Nanobody changes at a glutaredoxin surface

The target is a glutaredoxin, shown here as a sequence that may be one domain of the full protein. Glutaredoxins are small enzymes that use glutathione to reduce disulfide bonds.

Target sequence: MKATHVKGKDRGHIFLFALSTCGWCRKTKRLLQNLGVAYEYIDVDLLKGKEKTEAEKEMRRWSPRTSFPTLVINDEKSVVGFDEARIREAIGI

The binder is a nanobody, a single antibody domain that meets its target mainly through three loops, CDR1, CDR2 and CDR3.

Starting nanobody: QVQLVESGGGLVQAEGSLRLSCLVSGDLLSRYSVGWYRQAPGKQREFVARITPSGITAYADSVRGRFTISKDNSKKTLYLQMGSLQPEDTAVYYCRLDSSGIYWGQGTQVTVSS

Folding the sequences together gives this model.
Amino acid sequence: MKATHVKGKDRGHIFLFALSTCGWCRKTKRLLQNLGVAYEYIDVDLLKGKEKTEAEKEMRRWSPRTSFPTLVINDEKSVVGFDEARIREAIGI
Amino acid sequence: QVQLVESGGGLVQAEGSLRLSCLVSGDLLSRYSVGWYRQAPGKQREFVARITPSGITAYADSVRGRFTISKDNSKKTLYLQMGSLQPEDTAVYYCRLDSSGIYWGQGTQVTVSS
């Protein structure tokens, strides 16, 4: 399955599990864009079949209830839900 | 203790193909995202492709459809299959691992002649 890469300043690997229909996911994308950081995302609701099942399985490692958005930094930290202060802290801004 | 060793660079004609390899120490390839960046002379290092431990891939727009990232955990090797190569793909290609820090290999030169 393929994620979308958004250009920006390199602050490590910033990966977002999102839904295309989620307002808080859009706020998270806007925050990352305004910060000017590079990040990657997947809109899980647009995946099909096995890809969706595998994305949800991977996401549950960080968000057991599969809550959106879930932001993963460097495969080590996560921020579940929209929280600007926690997102900035996790990215180191 | 993190070691990343690239190989497979060389001189290739435009429209040609090349496969890069990166040997990744320990079990890091199965635990962390790894990827490829490149730097042409006089330019900043730029993202090329990344693969997560679960196999989620991302590509720069400039290489999408021409390059394929893959890995083999049993061989501890990250790959970049490069097709339809153009002179603007000429660069030093770096393997990168993202964990608590950012780790780079020494790079391998790819030169695409017209």
């Amino acid at each position: 399955m393929k994620a979308t890469h958004v250009k920006g300043k390199d602050r490590g690997h910033i990966f977002l599990f999102a839904l295309s229909t989620c307002g808080w996911c859009r706020k998270t994308k806007r925050l990352l864009q305004n910060l000017g950081v590079a990040y990657e995302y997947i809109d899980v609701d647009l995946l099909k079949g096995k890809e969706k099942t595998e994305a949800e399985k991977e996401m549950r490692r960080w968000s057991p209830r599969t809550s959106f958005p879930t932001l993963v930094i460097n495969d080590e930290k996560s921020v579940v839900g929209f929280d600007e202060a926690r997102i900035r802290e996790a990215i180191g801004i | 203790q993190v070691q990343l060793v690239e190989s497979g660079g060389g001189l290739v004609q435009a429209e040609g193909s090349l496969r890069l390899s990166c040997l990744v120490s320990g079990d890091l390839l199965s635990r962390y995202s790894v990827g490829w960046y490149r730097q042409a002379p006089g330019k900043q290092r730029e993202f090329v492709a990344r693969i997560t431990p679960s196999g989620i891939t991302a590509y720069a727009d400039s290489v999408r459809g021409r390059f394929t990232i893959s890995k083999d955990n049993s061989k501890k090797t990250l790959y970049l299959q490069m097709g339809s190569l153009q002179p603007e793909d000429t660069a030093v290609y770096y393997c990168r691992l993202d964990s608590s820090g950012i780790y780079w290999g020494q790079g391998t030169q790819v030169t695409v002649s017209s």

Residues are numbered sequentially along each chain as shown, not by an antibody scheme. The site on the target mixes greasy and acidic surface. Met1, Phe15, Phe17 and Ile42 form an oily patch, while Asp10, Glu40, Glu58, Asp75 and Glu76 carry negative charge, with His13 and Asn74 among them. In the starting nanobody, CDR2 covers most of this: Ile56 sits on the oily patch, Arg50 forms a salt bridge with Glu40, and the backbone of Thr57 pairs with the backbones of Met1 and Ala3. Ser33 in CDR1 bonds to His13 and Asp75, and Arg96 in CDR3 forms a salt bridge with Asp10.

Both the structures and the outcomes below are computed at the modelled interface; none has been measured. Each variant is compared with the working design, the best one so far.

Variant 1 carries Ser33→Tyr + Ala58→Lys, one change in CDR1 and one in CDR2. It is predicted to impair binding severely, so the starting nanobody remains the working design. Ser33 had hydrogen bonds to the target's His13 and Asp75, and Ala58 lay against Ala3 and Glu40. The model finds no dependable placement for the variant, so its new contacts cannot be read. Two small side chains become large ones at a close-fitting surface, which may be the trouble, but the changes cannot be separated.

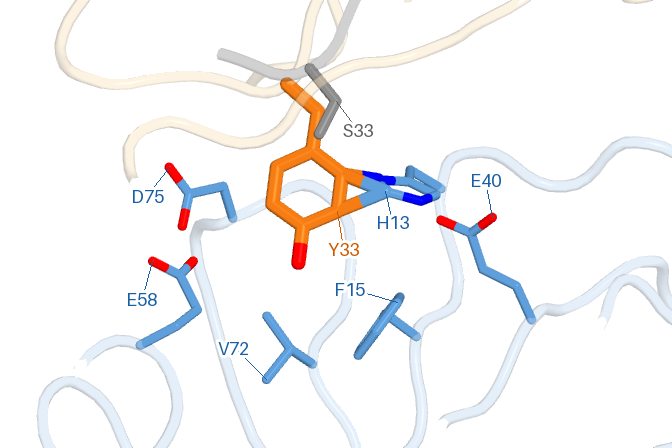
Ser33→Tyr, with the old side chain gray, the new one orange and the target's residues blue, among them His13, Glu40 and Asp75. Throughout, dashed lines are the polar contacts of just the one model drawn; the text follows the consensus of the predictions, so the two can differ.

Variant 2 combines Arg50→Tyr + Ser54→Arg in CDR2 with Asp98→Glu + Ser99→Arg in CDR3. Binding is again predicted to be strongly impaired, and the working design stays as it was. Arg50 had paired with the target's Glu40, Ser54 had touched Glu58, Asp98 had rested on His13, and the backbone of Ser99 had bonded to Asn74. No trustworthy arrangement emerges to show what replaces them. Tyrosine cannot supply the positive charge that answers Glu40, a likely part of the loss.

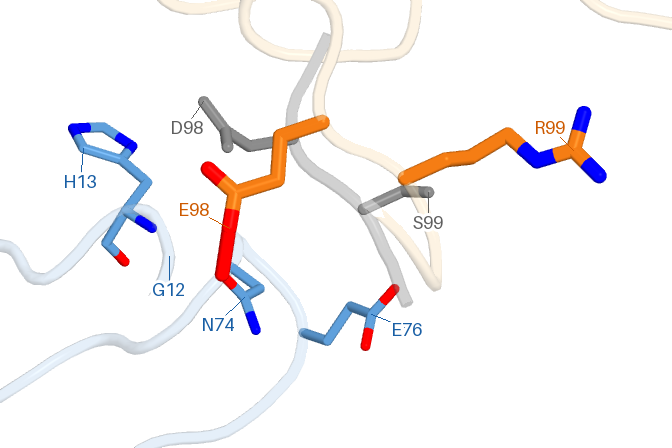
Asp98→Glu and Ser99→Arg, shown with the target's Gly12, His13, Asn74 and Glu76.

Variant 3 brings Ser33→Ala in CDR1 together with Pro53→Phe + Ser54→Phe + Ile56→Met in CDR2. The predicted effect is a large impairment, and the variant is set aside. Ala33 keeps its backbone bond to Asp75 but loses the side-chain hydrogen bonds. Phe53 now lies on Glu58 and Arg61, Phe54 on Met1 and Glu58, and Met56 gives up Phe17 while gaining Ala3. Much of the added aromatic surface meets charged residues rather than oily ones, which may be a poor match. No single change can be blamed.

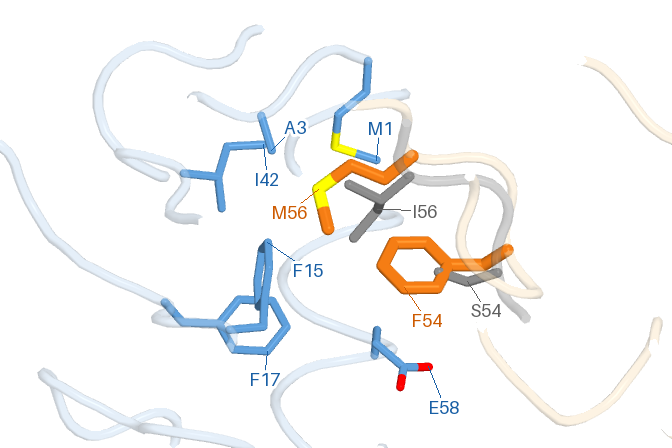
Ile56→Met and Ser54→Phe, shown with the target's Met1, Phe15, Phe17, Ile42 and Glu58.

Variant 4 tests Thr52→Phe in CDR2 alone. It is predicted to leave binding about the same, so the working design is kept. Thr52 only grazed the target's His13, whereas Phe52 lies against both His13 and Phe15. In exchange, neighboring Ile56 loses its own contact with Phe15. The new aromatic contact probably trades against the old aliphatic one.

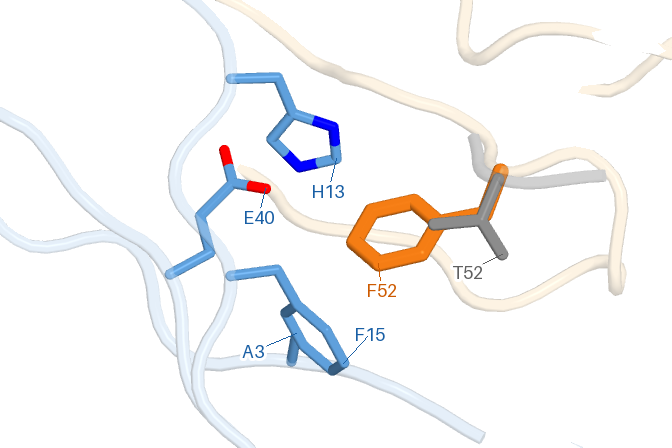
Thr52→Phe, shown with the target's Ala3, His13, Phe15 and Glu40.

Variant 5 pairs Ser54→Ala in CDR2 with Asp98→Ser in CDR3. This pair is predicted to improve binding, and it becomes the working design. Ala54 still touches the target's Glu58, as Ser54 did. Asp98 had only leaned on His13; Ser98 hydrogen-bonds to the backbone of His13 and to Asn74, and also touches Gly12. A neutral polar side chain probably suits this acidic surface better than a negative one, although the pair was not split.

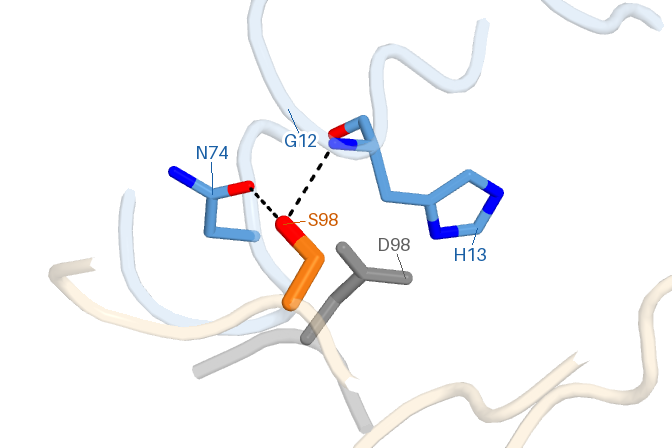
Asp98→Ser, shown with the target's Gly12, His13 and Asn74.

Variant 6 makes one change, Pro53→Phe in CDR2. Taken alone, it is predicted to impair binding strongly, and the working design does not move. Pro53 touched the target's Asp75; Phe53 touches Asp75, Glu58, Arg61 and Trp62, while Ser98 loses Gly12. More contact here does not mean a better prediction. As in variant 3, the ring lies largely among charged side chains, which may explain part of the loss.

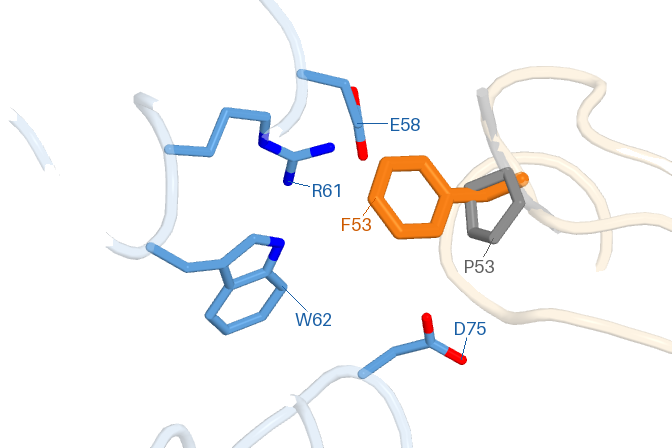
Pro53→Phe, shown with the target's Glu58, Arg61, Trp62 and Asp75.

Variant 7 has Arg31→Thr + Ser33→Thr in CDR1, Thr57→Asn in CDR2 and Ser99→Thr in CDR3. A large impairment is predicted, so none of these is carried forward. Yet all four positions keep the contacts they had, including the bonds from residue 33 to His13 and Asp75 and the backbone pairing of residue 57 with Met1 and Ala3. The losses are elsewhere: Tyr32 drops its bond to Glu76, Ile56 leaves Ile42, and Ser98 leaves Gly12. These do not clearly account for so large a drop.

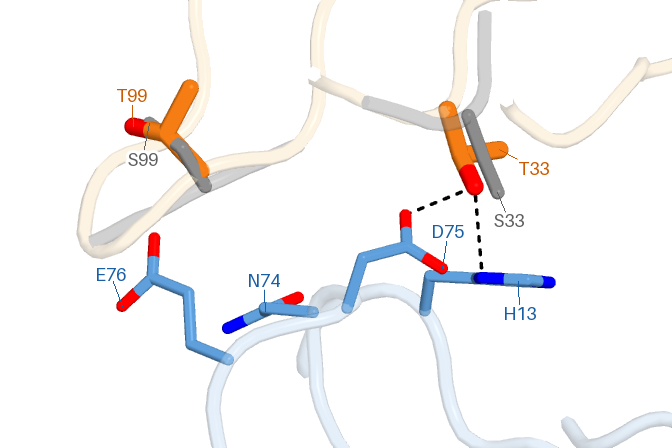
Ser33→Thr and Ser99→Thr, shown with the target's His13, Asn74, Asp75 and Glu76.

Variant 8 joins Thr52→Phe + Pro53→Phe in CDR2 with Ser98→Asn + Gly101→Lys in CDR3. The combination is predicted to improve binding and is the new working design. Phe52 lies on the target's His13 and Phe15. Phe53 now reaches Phe15, Phe17, Trp62 and Val72, as well as Glu58 and Asp75. Asn98 keeps both of serine's hydrogen bonds and adds contact with His13, while Lys101 has no lasting contact. Burying Phe53 among oily residues is the likeliest gain, but which partner change allows it is not isolated.

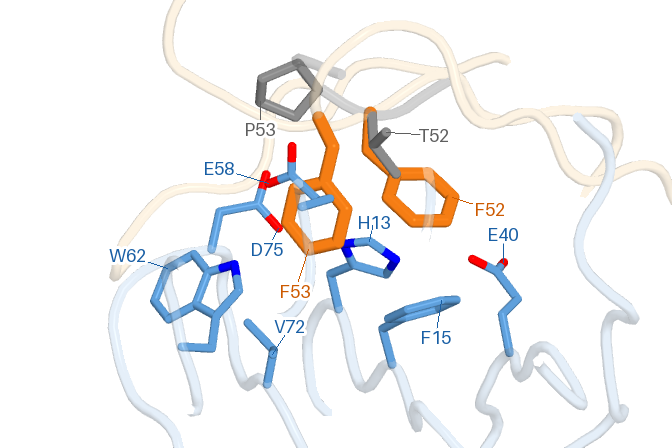
Pro53→Phe and Thr52→Phe, shown with the target's His13, Phe15, Glu58, Trp62 and Val72.

Variant 9 carries Tyr32→His in CDR1, Arg50→His + Phe53→Ile in CDR2 and Ser100→Lys in CDR3. Binding is predicted to suffer badly, and the working design is retained. Ile53 loses the broad contact Phe53 had, only grazing Glu58, Arg61 and Asp75. His50 swaps the salt bridge with Glu40 for a hydrogen bond, and Asn98 loses its bonds to His13 and Asn74. Lys100 does gain contact with Glu76. Isoleucine, smaller and not aromatic, probably fills the space at 53 less well.

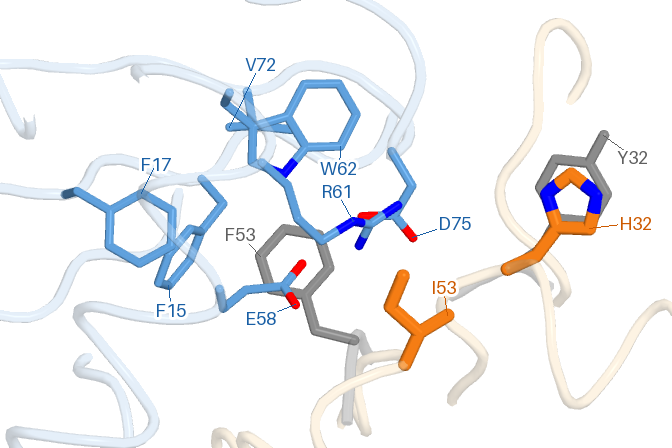
Phe53→Ile and Tyr32→His, shown with the target's Phe15, Phe17, Glu58, Trp62 and Val72.

Variant 10 puts Phe52→Val + Gly55→Asp in CDR2 and Arg96→Lys + Ser100→Gly in CDR3. It is predicted to impair binding, plainly though not drastically, and is not adopted. Val52 still meets His13 and Phe15, and Lys96 still forms the salt bridge with Asp10. Asn98, however, loses its bond to the His13 backbone and its contact with Gly12. Asp55 adds negative charge to a site already rich in it, a possible cost, but the contacts do not settle the matter.

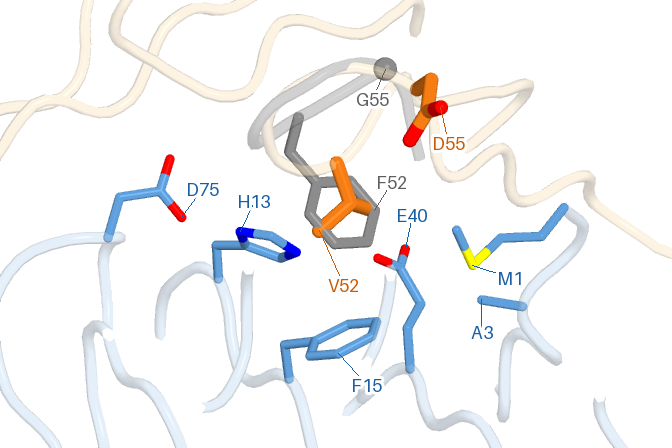
Phe52→Val and Gly55→Asp, shown with the target's Met1, His13, Phe15 and Glu40.

Variant 11 trims one side chain in CDR3, Ile102→Val. Predicted binding is essentially unchanged, so the working design stands. Ile102 only brushed the target's Asp10 and Gly12, and Val102 has no lasting contact. Asn98 also loses its bond to the His13 backbone. A small trim at a position with so little contact would be expected to matter little.

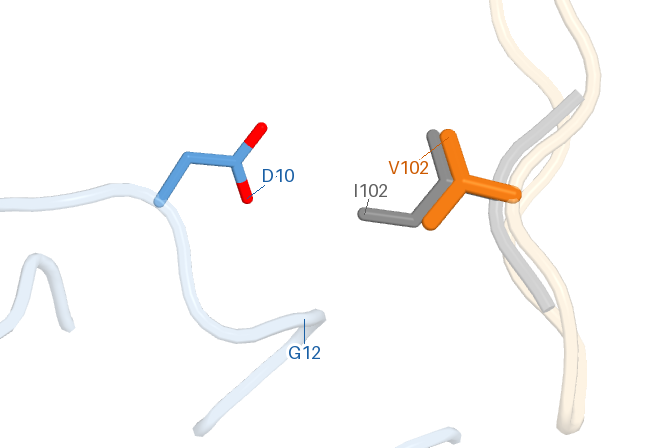
Ile102→Val, shown with the target's Asp10 and Gly12.

Variant 12 makes the single change Ala54→Trp in CDR2. It is predicted to impair binding, and Ala54 is kept. Trp54 gains contact with the target's Phe15, Phe17, Ala55 and Glu58, and Tyr32 picks up Glu76. But Phe53 loses Phe15 and Phe17. The large tryptophan appears to take the place of its neighbor rather than add to it.

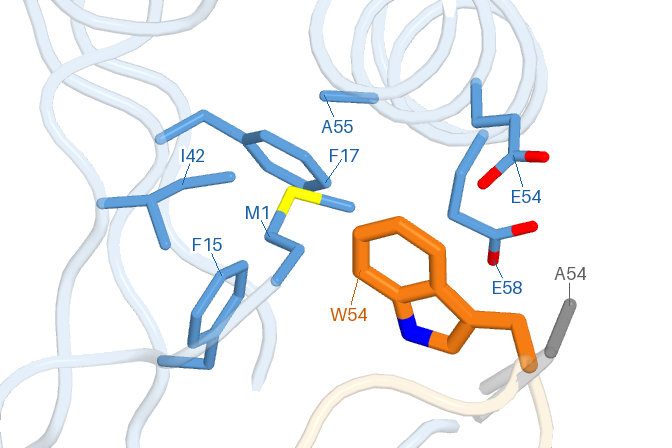
Ala54→Trp, shown with the target's Met1, Phe15, Phe17, Ala55 and Glu58.

Variant 13 includes Tyr32→Gly in CDR1, Tyr59→Arg in CDR2 and Arg96→Gln + Ser99→Tyr in CDR3. The predicted result is a severe impairment, with no change to the working design. The nanobody settles in a different position on the target, so contacts cannot be matched one for one. Gln96 no longer pairs with Asp10 and merely skims Asn74. Removing the positive charge at 96 may help undo the original placement, though the other three changes may share in it.

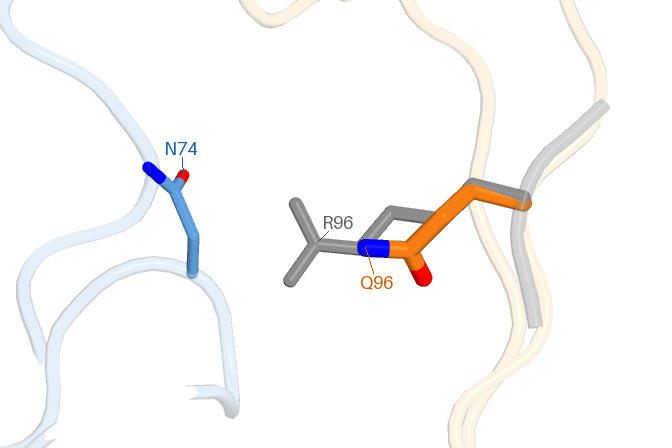
Arg96→Gln, with the old binder laid onto the new pose and the target's Asn74 drawn.

Variant 14 unites Tyr32→Ala in CDR1, Phe53→His + Thr57→Trp in CDR2 and Asn98→Leu in CDR3. Binding is predicted to be strongly impaired, and the working design is untouched. His53 bonds to Arg61 and Asp75 but abandons Phe15, Phe17, Trp62 and Val72. Trp57 keeps the backbone pairing and adds contact with Met1 and Lys2. Leu98 still touches Gly12, His13 and Asn74, without the hydrogen bonds. The likely theme is mismatch: a polar group where oil is wanted, and an oily one where polarity is wanted.

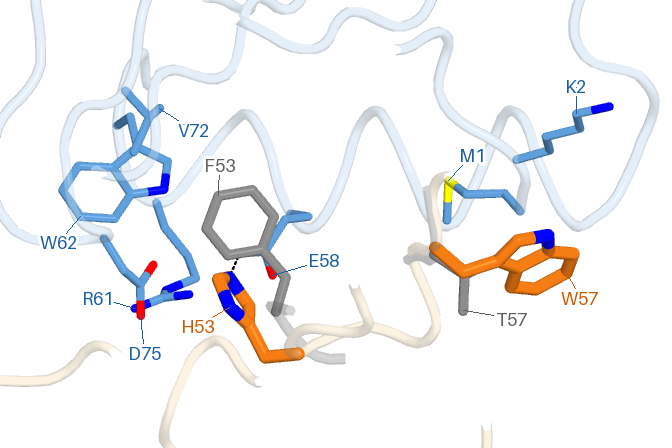
Phe53→His and Thr57→Trp, shown with the target's Met1, Lys2, Trp62, Val72 and Asp75.

Variant 15 alters one CDR1 residue, Leu29→Phe. It is predicted to improve binding and becomes the working design. Neither Leu29 nor Phe29 touches the target. What changes is Tyr32, in the same loop, which now hydrogen-bonds to Glu76 and lies against it. The larger aromatic residue may help hold the loop in a useful shape, an indirect effect that the contacts suggest but do not prove.

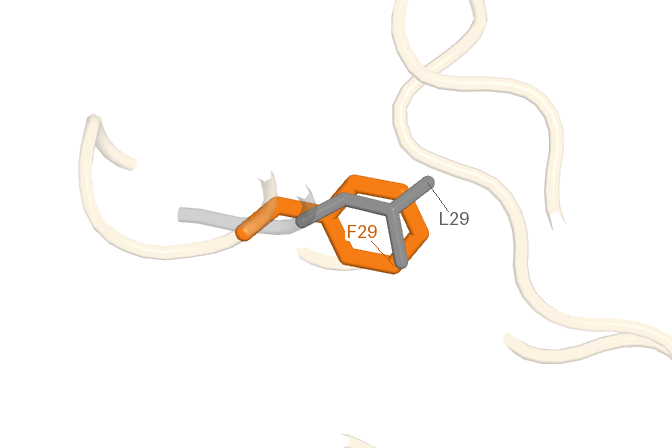
Leu29→Phe, with no target residue close enough to be drawn.

Variant 16 contains Thr57→Arg in CDR2 and Asn98→Arg + Ser99→Glu + Ser100→Asp in CDR3. A large impairment is predicted, and the changes are dropped. The nanobody again sits differently on the target. Arg57 loses the backbone pairing with Met1 and Ala3, Arg98 turns to Asp75, and Glu99 and Asp100 find no lasting contact. Two new negative charges in a loop that had sat near Glu76 probably repel this surface, though the shifted position blurs any comparison.

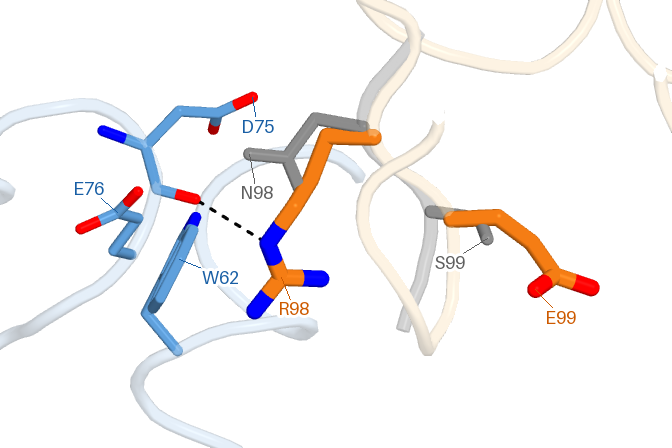
Asn98→Arg and Ser99→Glu, with the old binder laid onto the new pose and the target's Trp62, Asp75 and Glu76 drawn.

Variant 17 groups Tyr32→Phe in CDR1, Arg50→Phe + Phe53→Tyr in CDR2 and Ile102→Glu in CDR3. It, too, is predicted to impair binding greatly, leaving the working design in place. Phe32 loses the hydrogen bond to Glu76, Phe50 loses the salt bridge with Glu40, and Tyr53 retains only Glu58 of its former partners. Glu102 comes close to Asp10, which has the same charge. Lost and mismatched charge is a reasonable explanation, but the shares are unknown.

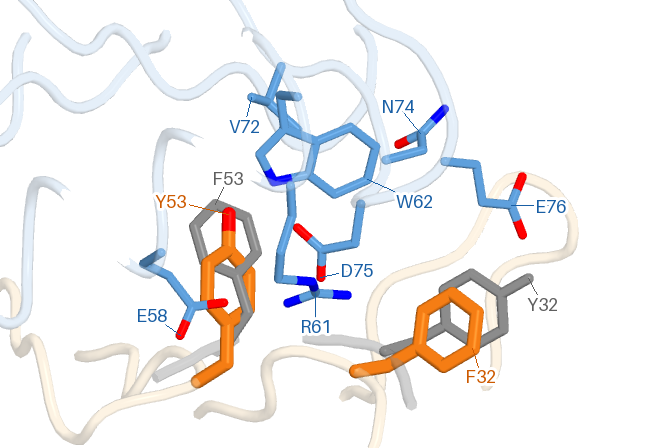
Phe53→Tyr and Tyr32→Phe, shown with the target's Glu58, Trp62, Val72, Asp75 and Glu76.

Variant 18 holds two CDR2 changes, Phe52→Leu + Gly55→Met. The pair is predicted to impair binding, and the working design remains. Leu52 touches the same His13 and Phe15 as Phe52. Met55 gains a backbone pairing with Met1 and contact with Glu58, while Phe53 loses Asp75 and Ala54 loses Glu58. The bulkier residue at 55 may disturb its neighbors, but the lost aromatic ring at 52 could matter as well.

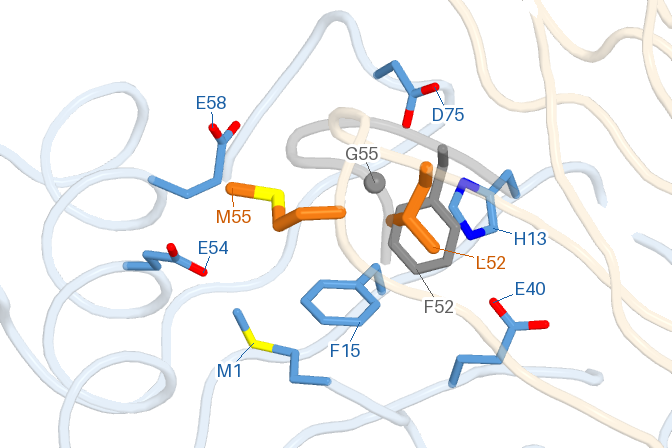
Phe52→Leu and Gly55→Met, shown with the target's Met1, His13, Phe15, Glu58 and Asp75.

Variant 19 changes Ser99→Asn in CDR3. Predicted binding stays about the same, and serine is kept. Both side chains only skim the target's Asn74 and Glu76. Swapping one small, neutral, polar residue for another would be expected to have little effect here.

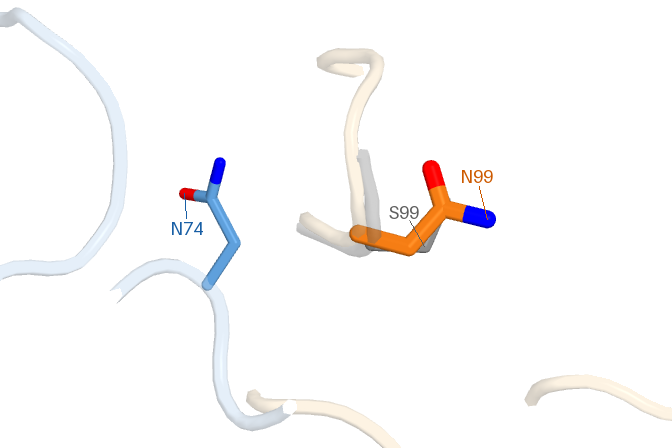
Ser99→Asn, shown with the target's Asn74.

The best design overall is the one from variant 15, predicted to bind far better than the starting nanobody. It differs by Leu29→Phe, Thr52→Phe, Pro53→Phe, Ser54→Ala, Asp98→Asn and Gly101→Lys.

Final nanobody: QVQLVESGGGLVQAEGSLRLSCLVSGDLFSRYSVGWYRQAPGKQREFVARIFFAGITAYADSVRGRFTISKDNSKKTLYLQMGSLQPEDTAVYYCRLNSSKIYWGQGTQVTVSS

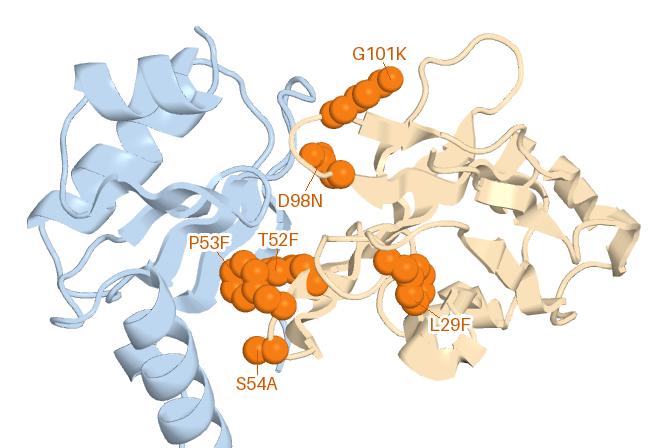
The whole final complex, with the target pale blue, the binder pale orange and the side chains that differ from the start shown as orange spheres.

What this target wants from a binder

The predictions favor a greasy, aromatic center ringed by matched charges and hydrogen bonds. Position 53 holds the center: phenylalanine reaches Phe15, Phe17, Trp62 and Val72, and isoleucine, histidine and tyrosine all lose most of that contact, though always alongside other changes. Its surroundings matter, since the same phenylalanine is unfavorable without the changes that accompany it in variant 8. Phenylalanine at 52 supports it, and a small residue at 54 leaves it room; tryptophan there, tested alone, is unfavorable.

Around that center, the predictions favor positive charge at 50 facing Glu40 and at 96 facing Asp10. They favor a small, neutral, hydrogen-bonding side chain at 98, with asparagine in the final design. They also favor keeping the backbone pairing of residue 57 with Met1 and Ala3. Serine at 33 is the safest choice seen, although its replacements were tested only in groups. Phenylalanine at 29 helps without touching the target, a reminder that loop support can count.

The surface is acidic, so added negative charge in CDR3 looks unwise, as does bulk or charge at 55, though neither was tested alone. Positions 99 and 102 tolerate small, conservative changes and offer little to gain from them.